Side-chain changes in a minibinder designed against a Dyadobacter lipocalin

The target was a lipocalin family protein from Dyadobacter, possibly represented here by a single domain. Its site was formed mainly by β-strands and the adjoining loops, and presented a mixture of charged, aromatic and aliphatic side chains.

Target sequence: MDYMKDIRKILGIFMFVLFVAGCKNDEIDPRQAILGKWEEFYLGNGEYRPPIVKPLASRQFLPDSILLEYVYATKQTYTRKYWIDTLLNIGTLREDGYLLRFYYTPKFYADTMELQAENSTPIFSVSKWKRIN

Starting binder, a helical design of 94 residues: MKWIDDLLKDIEEPEVKKAVKKFKKDSKKIDPNDPEQVLELGLKLVKDYVKIMKKGDKKKLNKAFDTIMEYFAKYLDEAIVEYLYLDLNEKLKQ

In silico complex, binder last:
């Protein structure tokens, strides 16, 4: 049997399986799923760190691109801007007027929002947030 | 945290160097794998930096701060970096 023909068949099967999985009609619209209140319960690089014992922050995403972020260590609520195109964008306005942007790939499952940081941080690149009321 | 020594080499302003040296000393007292302790450590540096910013040449100090934040973005969790930015911005408004 031709080695190259076998590879092509394997790749074709793999691409077909990915296509079928991607055609599911159970997609979550991240612009709707993100709305509401969330509390951080995990900060790490995926599966290698235990969940944090105390949350660092809670977040409330409002429909008008407003994010209210409460940081427990400072006991302050900060008003931030957010929007979702291909990534979740969170803006932080600097004192000098420039809007600093942080980028995440969001994933929603059950009562959990998982944020993979895209700004290239080597160690704690994943946060997980539990929906709260 | 060995990267703090590299940060110190890139800081020219004496008052900023002093604050980073204090940060380095305090970093030896914490568990670097505990995000709460890392955040609290960073907030101490933010407090010191706000005092320096109120007295000094803002342009030079913004450059020194950008250097610090480049190291933080490389070696700290992005969420911690975000919270340090949030606290700094709030304190500078006052």
């Amino acid at each position: 049997m031709d080695y190259m023909k076998d590879i092509r068949k394997i790749l074709g099967i793999f691409m077909f399986v990915l296509f079928v999985a991607g055609c599911k009609n159970d997609e979550i619209d991240p612009r709707q799923a993100i709305l509401g209140k969330w509390e951080e319960f995990y900060l790490g690089n995926g599966e290698y760190r235990p969940p944090i014992v105390k949350p660092l922050a809670s977040r409330q995403f409002l429909p008008d691109s407003i994010l209210l972020e409460y940081v427990y260590a400072t006991k302050q609520t900060y008003t931030r801007k957010y929007w979702i195109d291909t990534l979740l964008n969170i803006g932080t306005l600097r004192e000098d007027g420039y809007l600093l942007r942080f980028y995440y790939t969001p994933k929603f499952y059950a009562d959990t929002m998982e944020l993979q940081a895209e700004n290239s941080t080597p160690i704690f690149s994943v946060s997980k947030w539990k929906r709260i009321n | 945290m060995k990267w703090i020594d590299d940060l110190l080499k890139d800081i020219e302003e004496p008052e900023v160097k002093k604050a980073v040296k204090k940060f380095k000393k305090d970093s030896k007292k914490i568990d670097p794998n505990d995000p709460e302790q890392v955040l609290e450590l960073g907030l101490k540096l933010v407090k010191d930096y706000v005092k320096i910013m109120k007295k000094g040449d803002k342009k030079k100090l913004n450059k020194a701060f950008d250097t610090i934040m480049e190291y933080f973005a490389k070696y700290l969790d992005e969420a911690i970096v975000e919270y340090l930015y949030l606290d700094l911005n709030e304190k500078l408004k006052q």

All structures, and every rise or fall in binding, came from computation and were not checked by experiment. Each mutant was made from, and compared with, the best design up to that point, called the baseline. Changes always refer to binder residues.

(1) The change N89R, in helix 5, ranked worse than the starting design. The asparagine had rested against target R94, and an arginine there would bring a second positive charge alongside it. Repulsion was a plausible cause, although the mutant could not be placed reliably on the target and its contacts were unknown. The change was not kept.

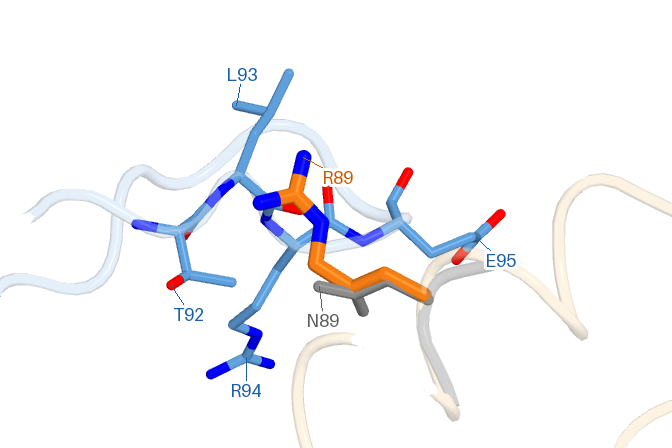
N89R near target T92, L93, R94 and E95, with the old side chain in gray, the new one in orange and target residues in blue. In every panel, a dashed line is a polar contact in that particular model; the text follows the consensus of the predictions, so the two can differ.

(2) With E78D, L86V and L92K together in helix 5, computed binding went down sharply. Binder E78 had lain against target F102, A117 and N119, and binder L86 against target Y78, R80 and T92, while binder L92 only grazed target E95. Aspartate and valine are shorter than the residues they replaced and may have failed to reach those surfaces. No dependable complex was obtained, and all three changes were discarded.

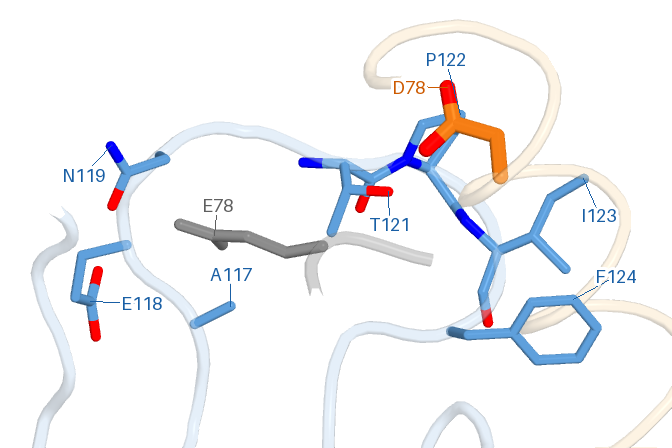
E78D near target A117, N119, T121 and I123.

(3) E82F, made alone, came out far behind in the prediction and was dropped. From the middle of helix 5, the glutamate had formed salt bridges with target R59 and R80 and a hydrogen bond with target Y104. Phenylalanine can supply neither kind of interaction. The mutant had no well-defined position on the target, probably because the arginines had lost their acidic partner.

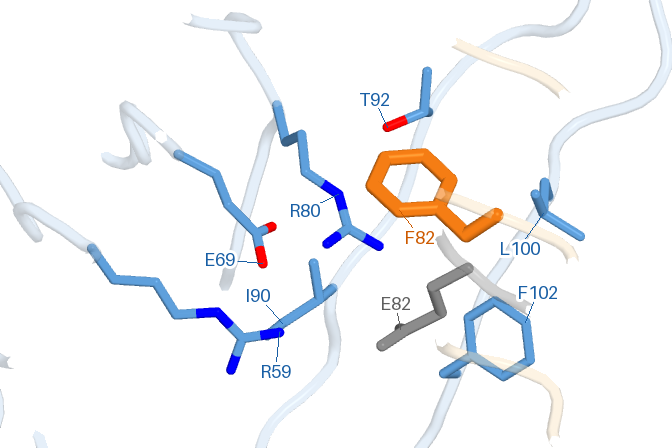
E82F among target R59, E69, R80 and F102.

(4) A79Q, near the start of helix 5, ranked far better. The alanine had contacted only target L43. Glutamine kept that contact, reached target W129 and formed a hydrogen bond with target E40, while binder E82 also settled against target Y104. The longer side chain apparently filled unused space and offered its amide to a nearby carboxylate. This mutant became the baseline.

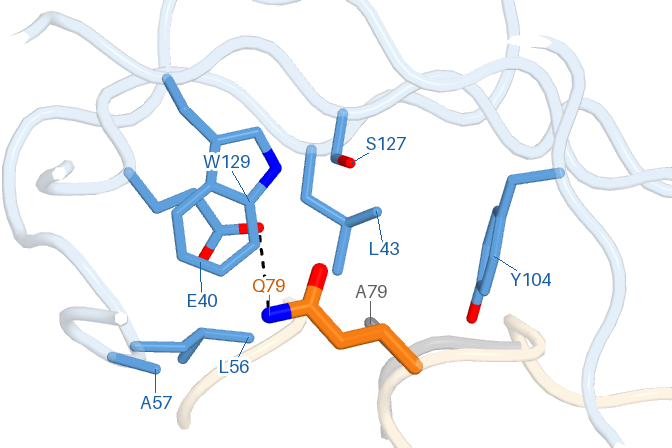
A79Q with target E40, L43, Y104 and W129.

(5) The combination of N62L, E82K and L92S came out far behind the baseline in the prediction, with no trustworthy placement. Binder N62, in helix 4, had made no consistent target contact, and binder L92 had only brushed target E95. E82K was therefore the likeliest cause, since it reversed the charge facing target R59 and R80, although it was not tested alone. None of the changes was retained.

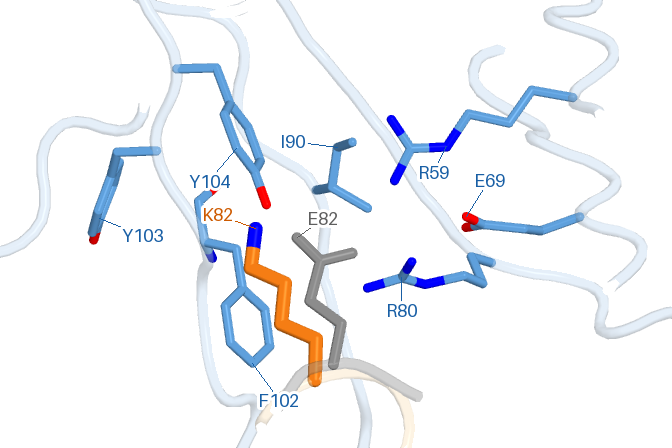
E82K beside target R59, E69, R80 and Y104.

(6) A mutant carrying E40Y, L86V and L92K ranked far worse and was set aside. Binder E40, in helix 3, had made only marginal contact with target A73, and the new contacts could not be determined. Valine may have left a gap where binder L86 had met target Y78, R80 and T92. However, L92K accompanied L86V both here and in mutant 2, so their effects could not be separated.

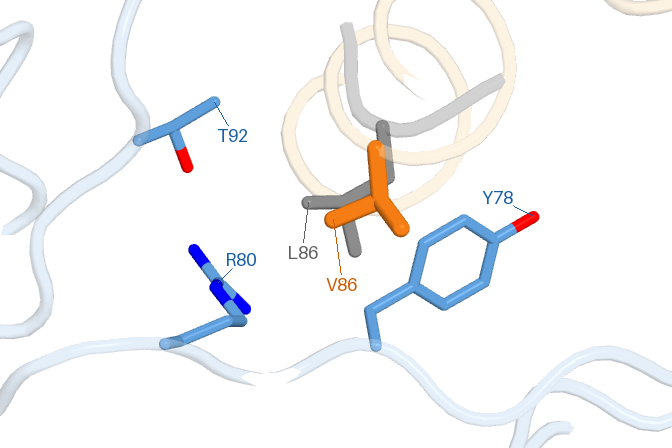
L86V facing target Y78, R80 and T92.

(7) When E78Q, Y83R and L86Q were combined, computed binding went down steeply. Both glutamines preserved much of the earlier packing and made hydrogen bonds of their own. Binder Y83 had fitted against target A57, E69 and V71, with a hydrogen bond to E69. Arginine exchanged this for salt bridges with target E40 and E69, but sat close to the positive target R59, and the bond from binder Q79 to target E40 disappeared. The new charge pairs seemingly did not repay these losses, though no single change could be blamed. The baseline stood.

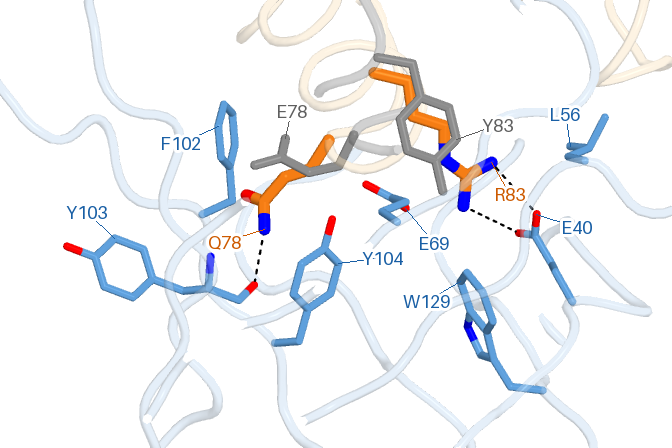
E78Q and Y83R with target E40, L56, E69, F102 and Y104.

(8) N62H, A73Q and E82K together ranked far worse and were not kept. Binder A73, in helix 4, had lain at the fringe of target N119 and T121. No reliable complex emerged, but this mutant shared E82K with mutant 5, and E82F alone had also fared very poorly. That pattern pointed to a need for negative charge opposite target R59 and R80.

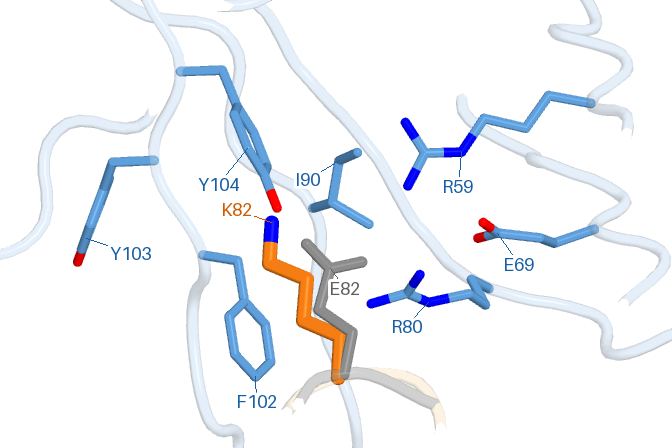
E82K with target R59, R80, F102 and Y104.

(9) The mutant with E36Q, E78P and E90H came out ahead in the prediction. Binder Q36, in helix 3, still touched target K54 but gave up the salt bridge. At position 78, proline lost a hydrogen bond to target N119 and lay against target A117, I123 and S125. Binder H90 met target Q76 and Y78 more fully than the glutamate had. Proline often suits the beginning of a helix and may have steadied helix 5, while the histidine ring may have improved packing at its other end. All three changes entered the baseline.

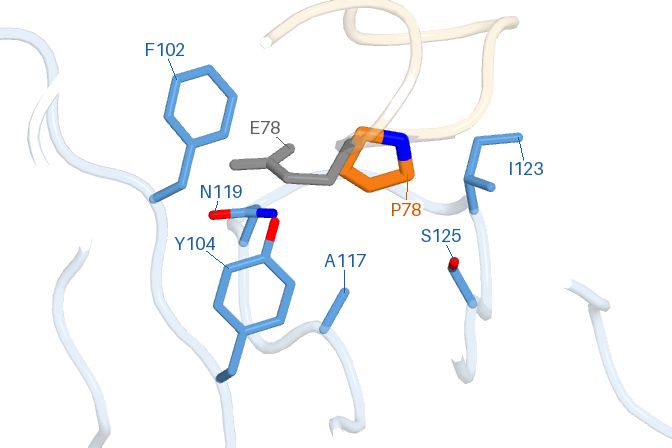
E78P among target F102, A117, N119, I123 and S125.

(10) The reversion Q36E left computed binding essentially unchanged. Both side chains rested against target K54, and the earlier salt bridge did not return. The gain in mutant 9 therefore probably came from E78P, E90H or both. The baseline kept Q36.

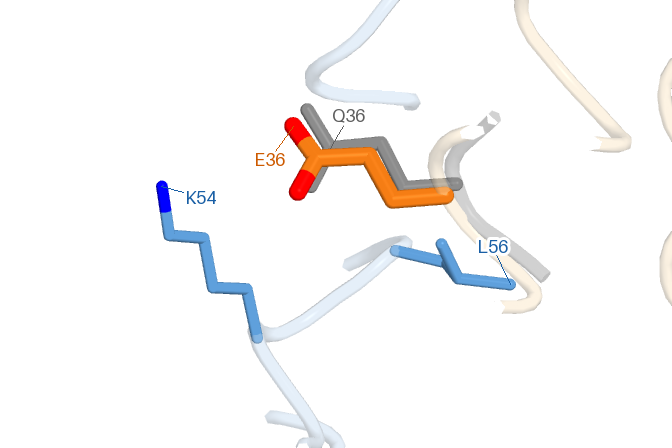
Q36E next to target K54 and L56.

(11) With D77G, in the loop leading into helix 5, computed binding went up. The aspartate had contacted target L43 and hydrogen-bonded to target S125, whereas glycine only skimmed target P122 and F124. Elsewhere, a few contacts were lost, but binder P35 and V38 now met target F124, and binder L39 reached target L56. Removing the side chain may have let the loop relax and helix 3 settle onto these hydrophobic residues. D77G was carried forward.

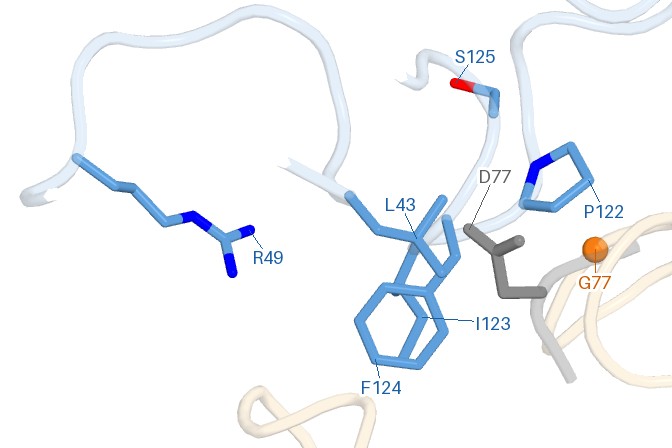
D77G with target L43, P122, F124 and S125.

(12) P32W, in the loop before helix 3, ranked level with the baseline and was not adopted. Proline had made only glancing contact with target I123 and F124, and tryptophan did no more. The larger ring apparently found nothing further to lean on at this edge of the site.

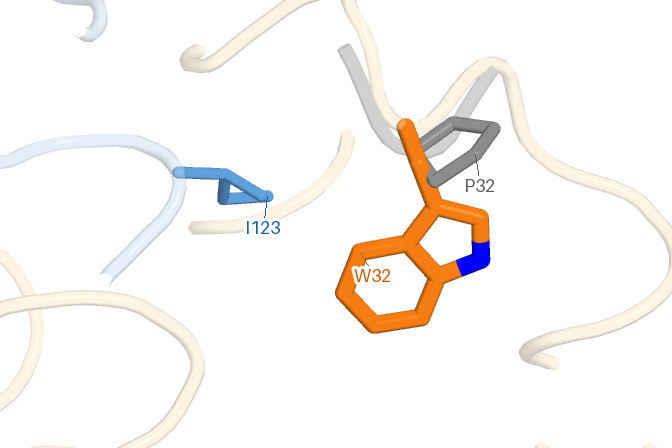
P32W near target I123.

(13) N62Y made no appreciable difference to computed binding. In the baseline, this helix 4 asparagine hydrogen-bonded to target E95. Tyrosine bonded to the backbone of that residue instead and lay against target R94 and D96, while binder N89 gained contacts with target L93 and R94. The added contacts did not translate into a better rank, and N62 was retained.

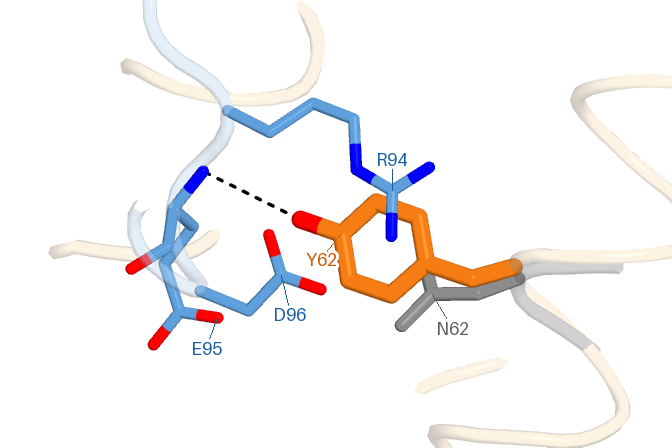
N62Y beside target R94, E95 and D96.

(14) G77V came out far behind in the prediction. Valine made no lasting contact with the target, and the binder shifted, so that Q36, V38 and L39 in helix 3 parted from target K54, F124 and L56, respectively. The loop may need a backbone shape that is easy for glycine, accessible to aspartate and strained for a β-branched residue such as valine. Glycine stayed.

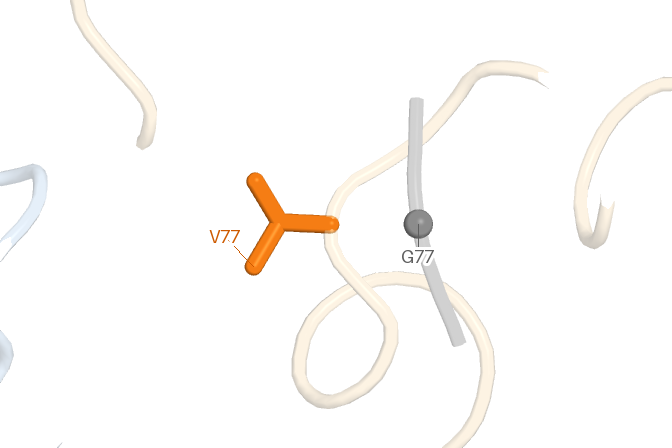
G77V in close-up, with no target residue near enough to be drawn.

(15) The changes A73Q, Q79N and L86W ranked worse as a set and were rejected. Binder Q73 remained peripheral, and W86 met the same target residues as leucine had. Asparagine at position 79, one carbon shorter than glutamine, still touched target L43 but no longer bonded to target E40. That loss was consistent with mutant 4, but it was not isolated: binder Y83 picked up a bond to target E40, and helix 3 lost contact with target K54 and L56.

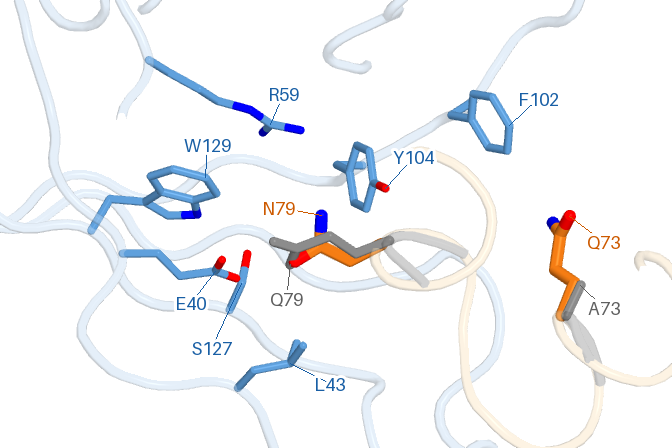
Q79N and A73Q with target E40, L43, F102, Y104 and W129.

(16) After P35M, Y75W and G77I were introduced together, computed binding went down by a wide margin, and no credible arrangement of the complex was found. Binder P35 had nestled against target L43 and F124, and the backbone of binder Y75 had hydrogen-bonded to that of target I123. Isoleucine is β-branched like valine, so G77I may have repeated the problem of mutant 14, although the other two larger residues could have contributed. The baseline was unchanged.

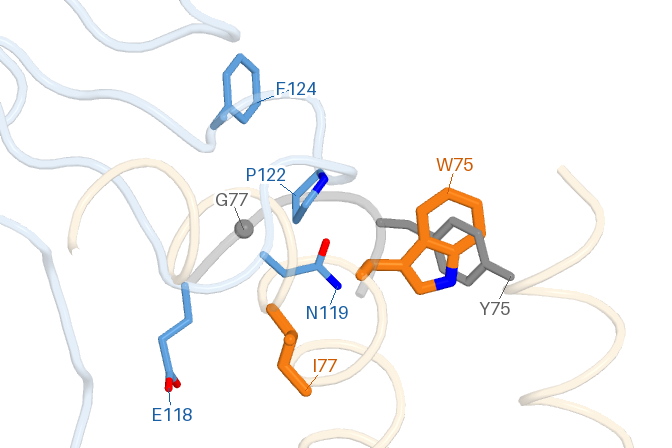
Y75W and G77I near target E118, N119, P122 and F124.

(17) A mutant combining N62Y, Y75N and V81A came out about even in the prediction and was not carried forward. Position 75 lost its backbone hydrogen bond to target I123, and alanine at position 81 scarcely reached target F102, which valine had contacted. Meanwhile binder Y85 met target F102, and binder Y62 again lay against target R94 and D96. Either these gains offset the losses, or the contacts involved mattered little.

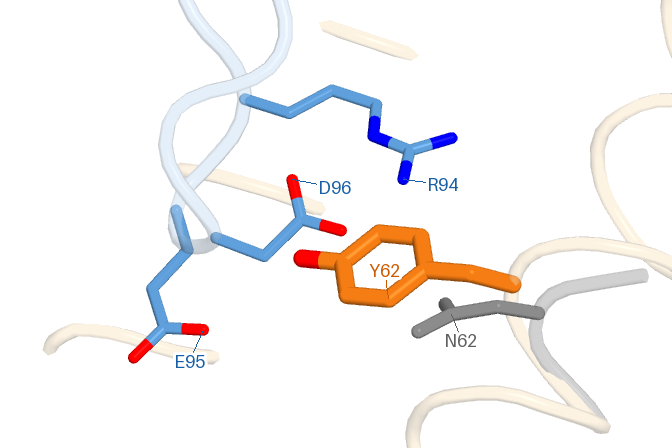
N62Y with target R94, E95 and D96.

(18) Q36R ranked about the same as the baseline, which kept glutamine. Arginine preserved the contacts with target K54 and L56 and added one with target A73. Acidic, neutral and basic residues had thus performed similarly at position 36, suggesting that charge mattered little there despite the neighbouring lysine.

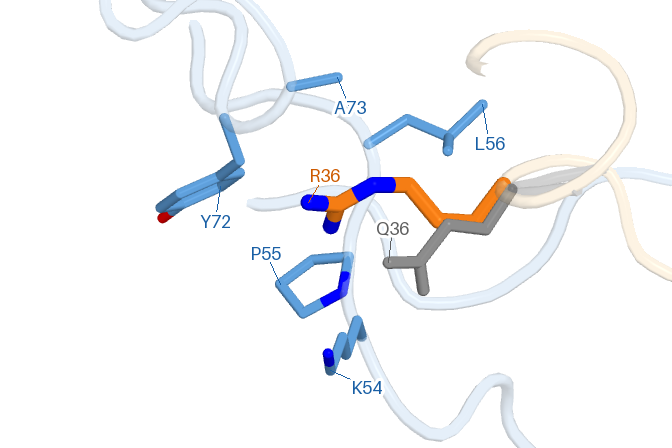
Q36R alongside target K54, L56 and A73.

The best design overall was mutant 11, which carried E36Q, D77G, E78P, A79Q and E90H. It ranked far better than the starting binder, and its interface was predicted with confidence.

Final sequence: MKWIDDLLKDIEEPEVKKAVKKFKKDSKKIDPNDPQQVLELGLKLVKDYVKIMKKGDKKKLNKAFDTIMEYFAKYLGPQIVEYLYLDLNHKLKQ

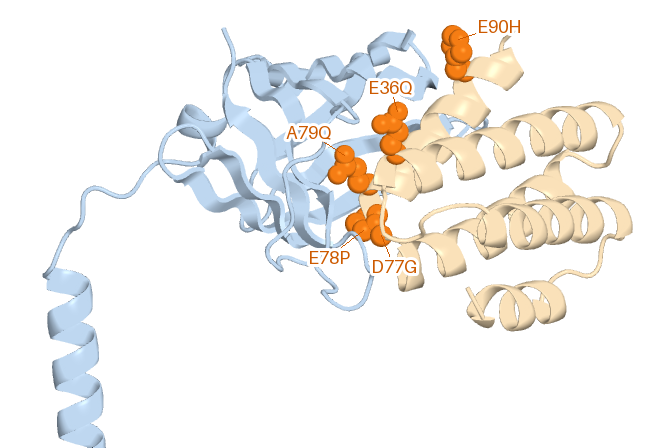
The whole final complex, with the target in pale blue, the binder in pale orange and the side chains that differ from the start as orange spheres.

The predictions favored an interface carried by binder helix 5. Single changes gave the clearest support to glutamate at position 82, paired with target R59 and R80, and to glutamine at 79, long enough to hydrogen-bond to target E40. Evidence from combined changes was consistent with tyrosine at 83, covering target A57 and V71 and bonding to E69, and with leucine at 86, against target Y78, R80 and T92. Proline at 78 and histidine at 90 were favored as part of one set. Glycine was preferred at loop position 77, where it accompanied hydrophobic packing of binder P35, V38 and L39 against target F124 and L56.

The predictions disfavored an aromatic or positive residue at binder position 82, a β-branched residue at 77 and arginine at 89, beside target R94. Mutants that shortened Q79 or replaced Y83 or L86 also ranked worse, always in company with other changes. Binder positions 32, 36 and 62 tolerated the single changes tried, and extra contacts at these margins did not raise computed binding.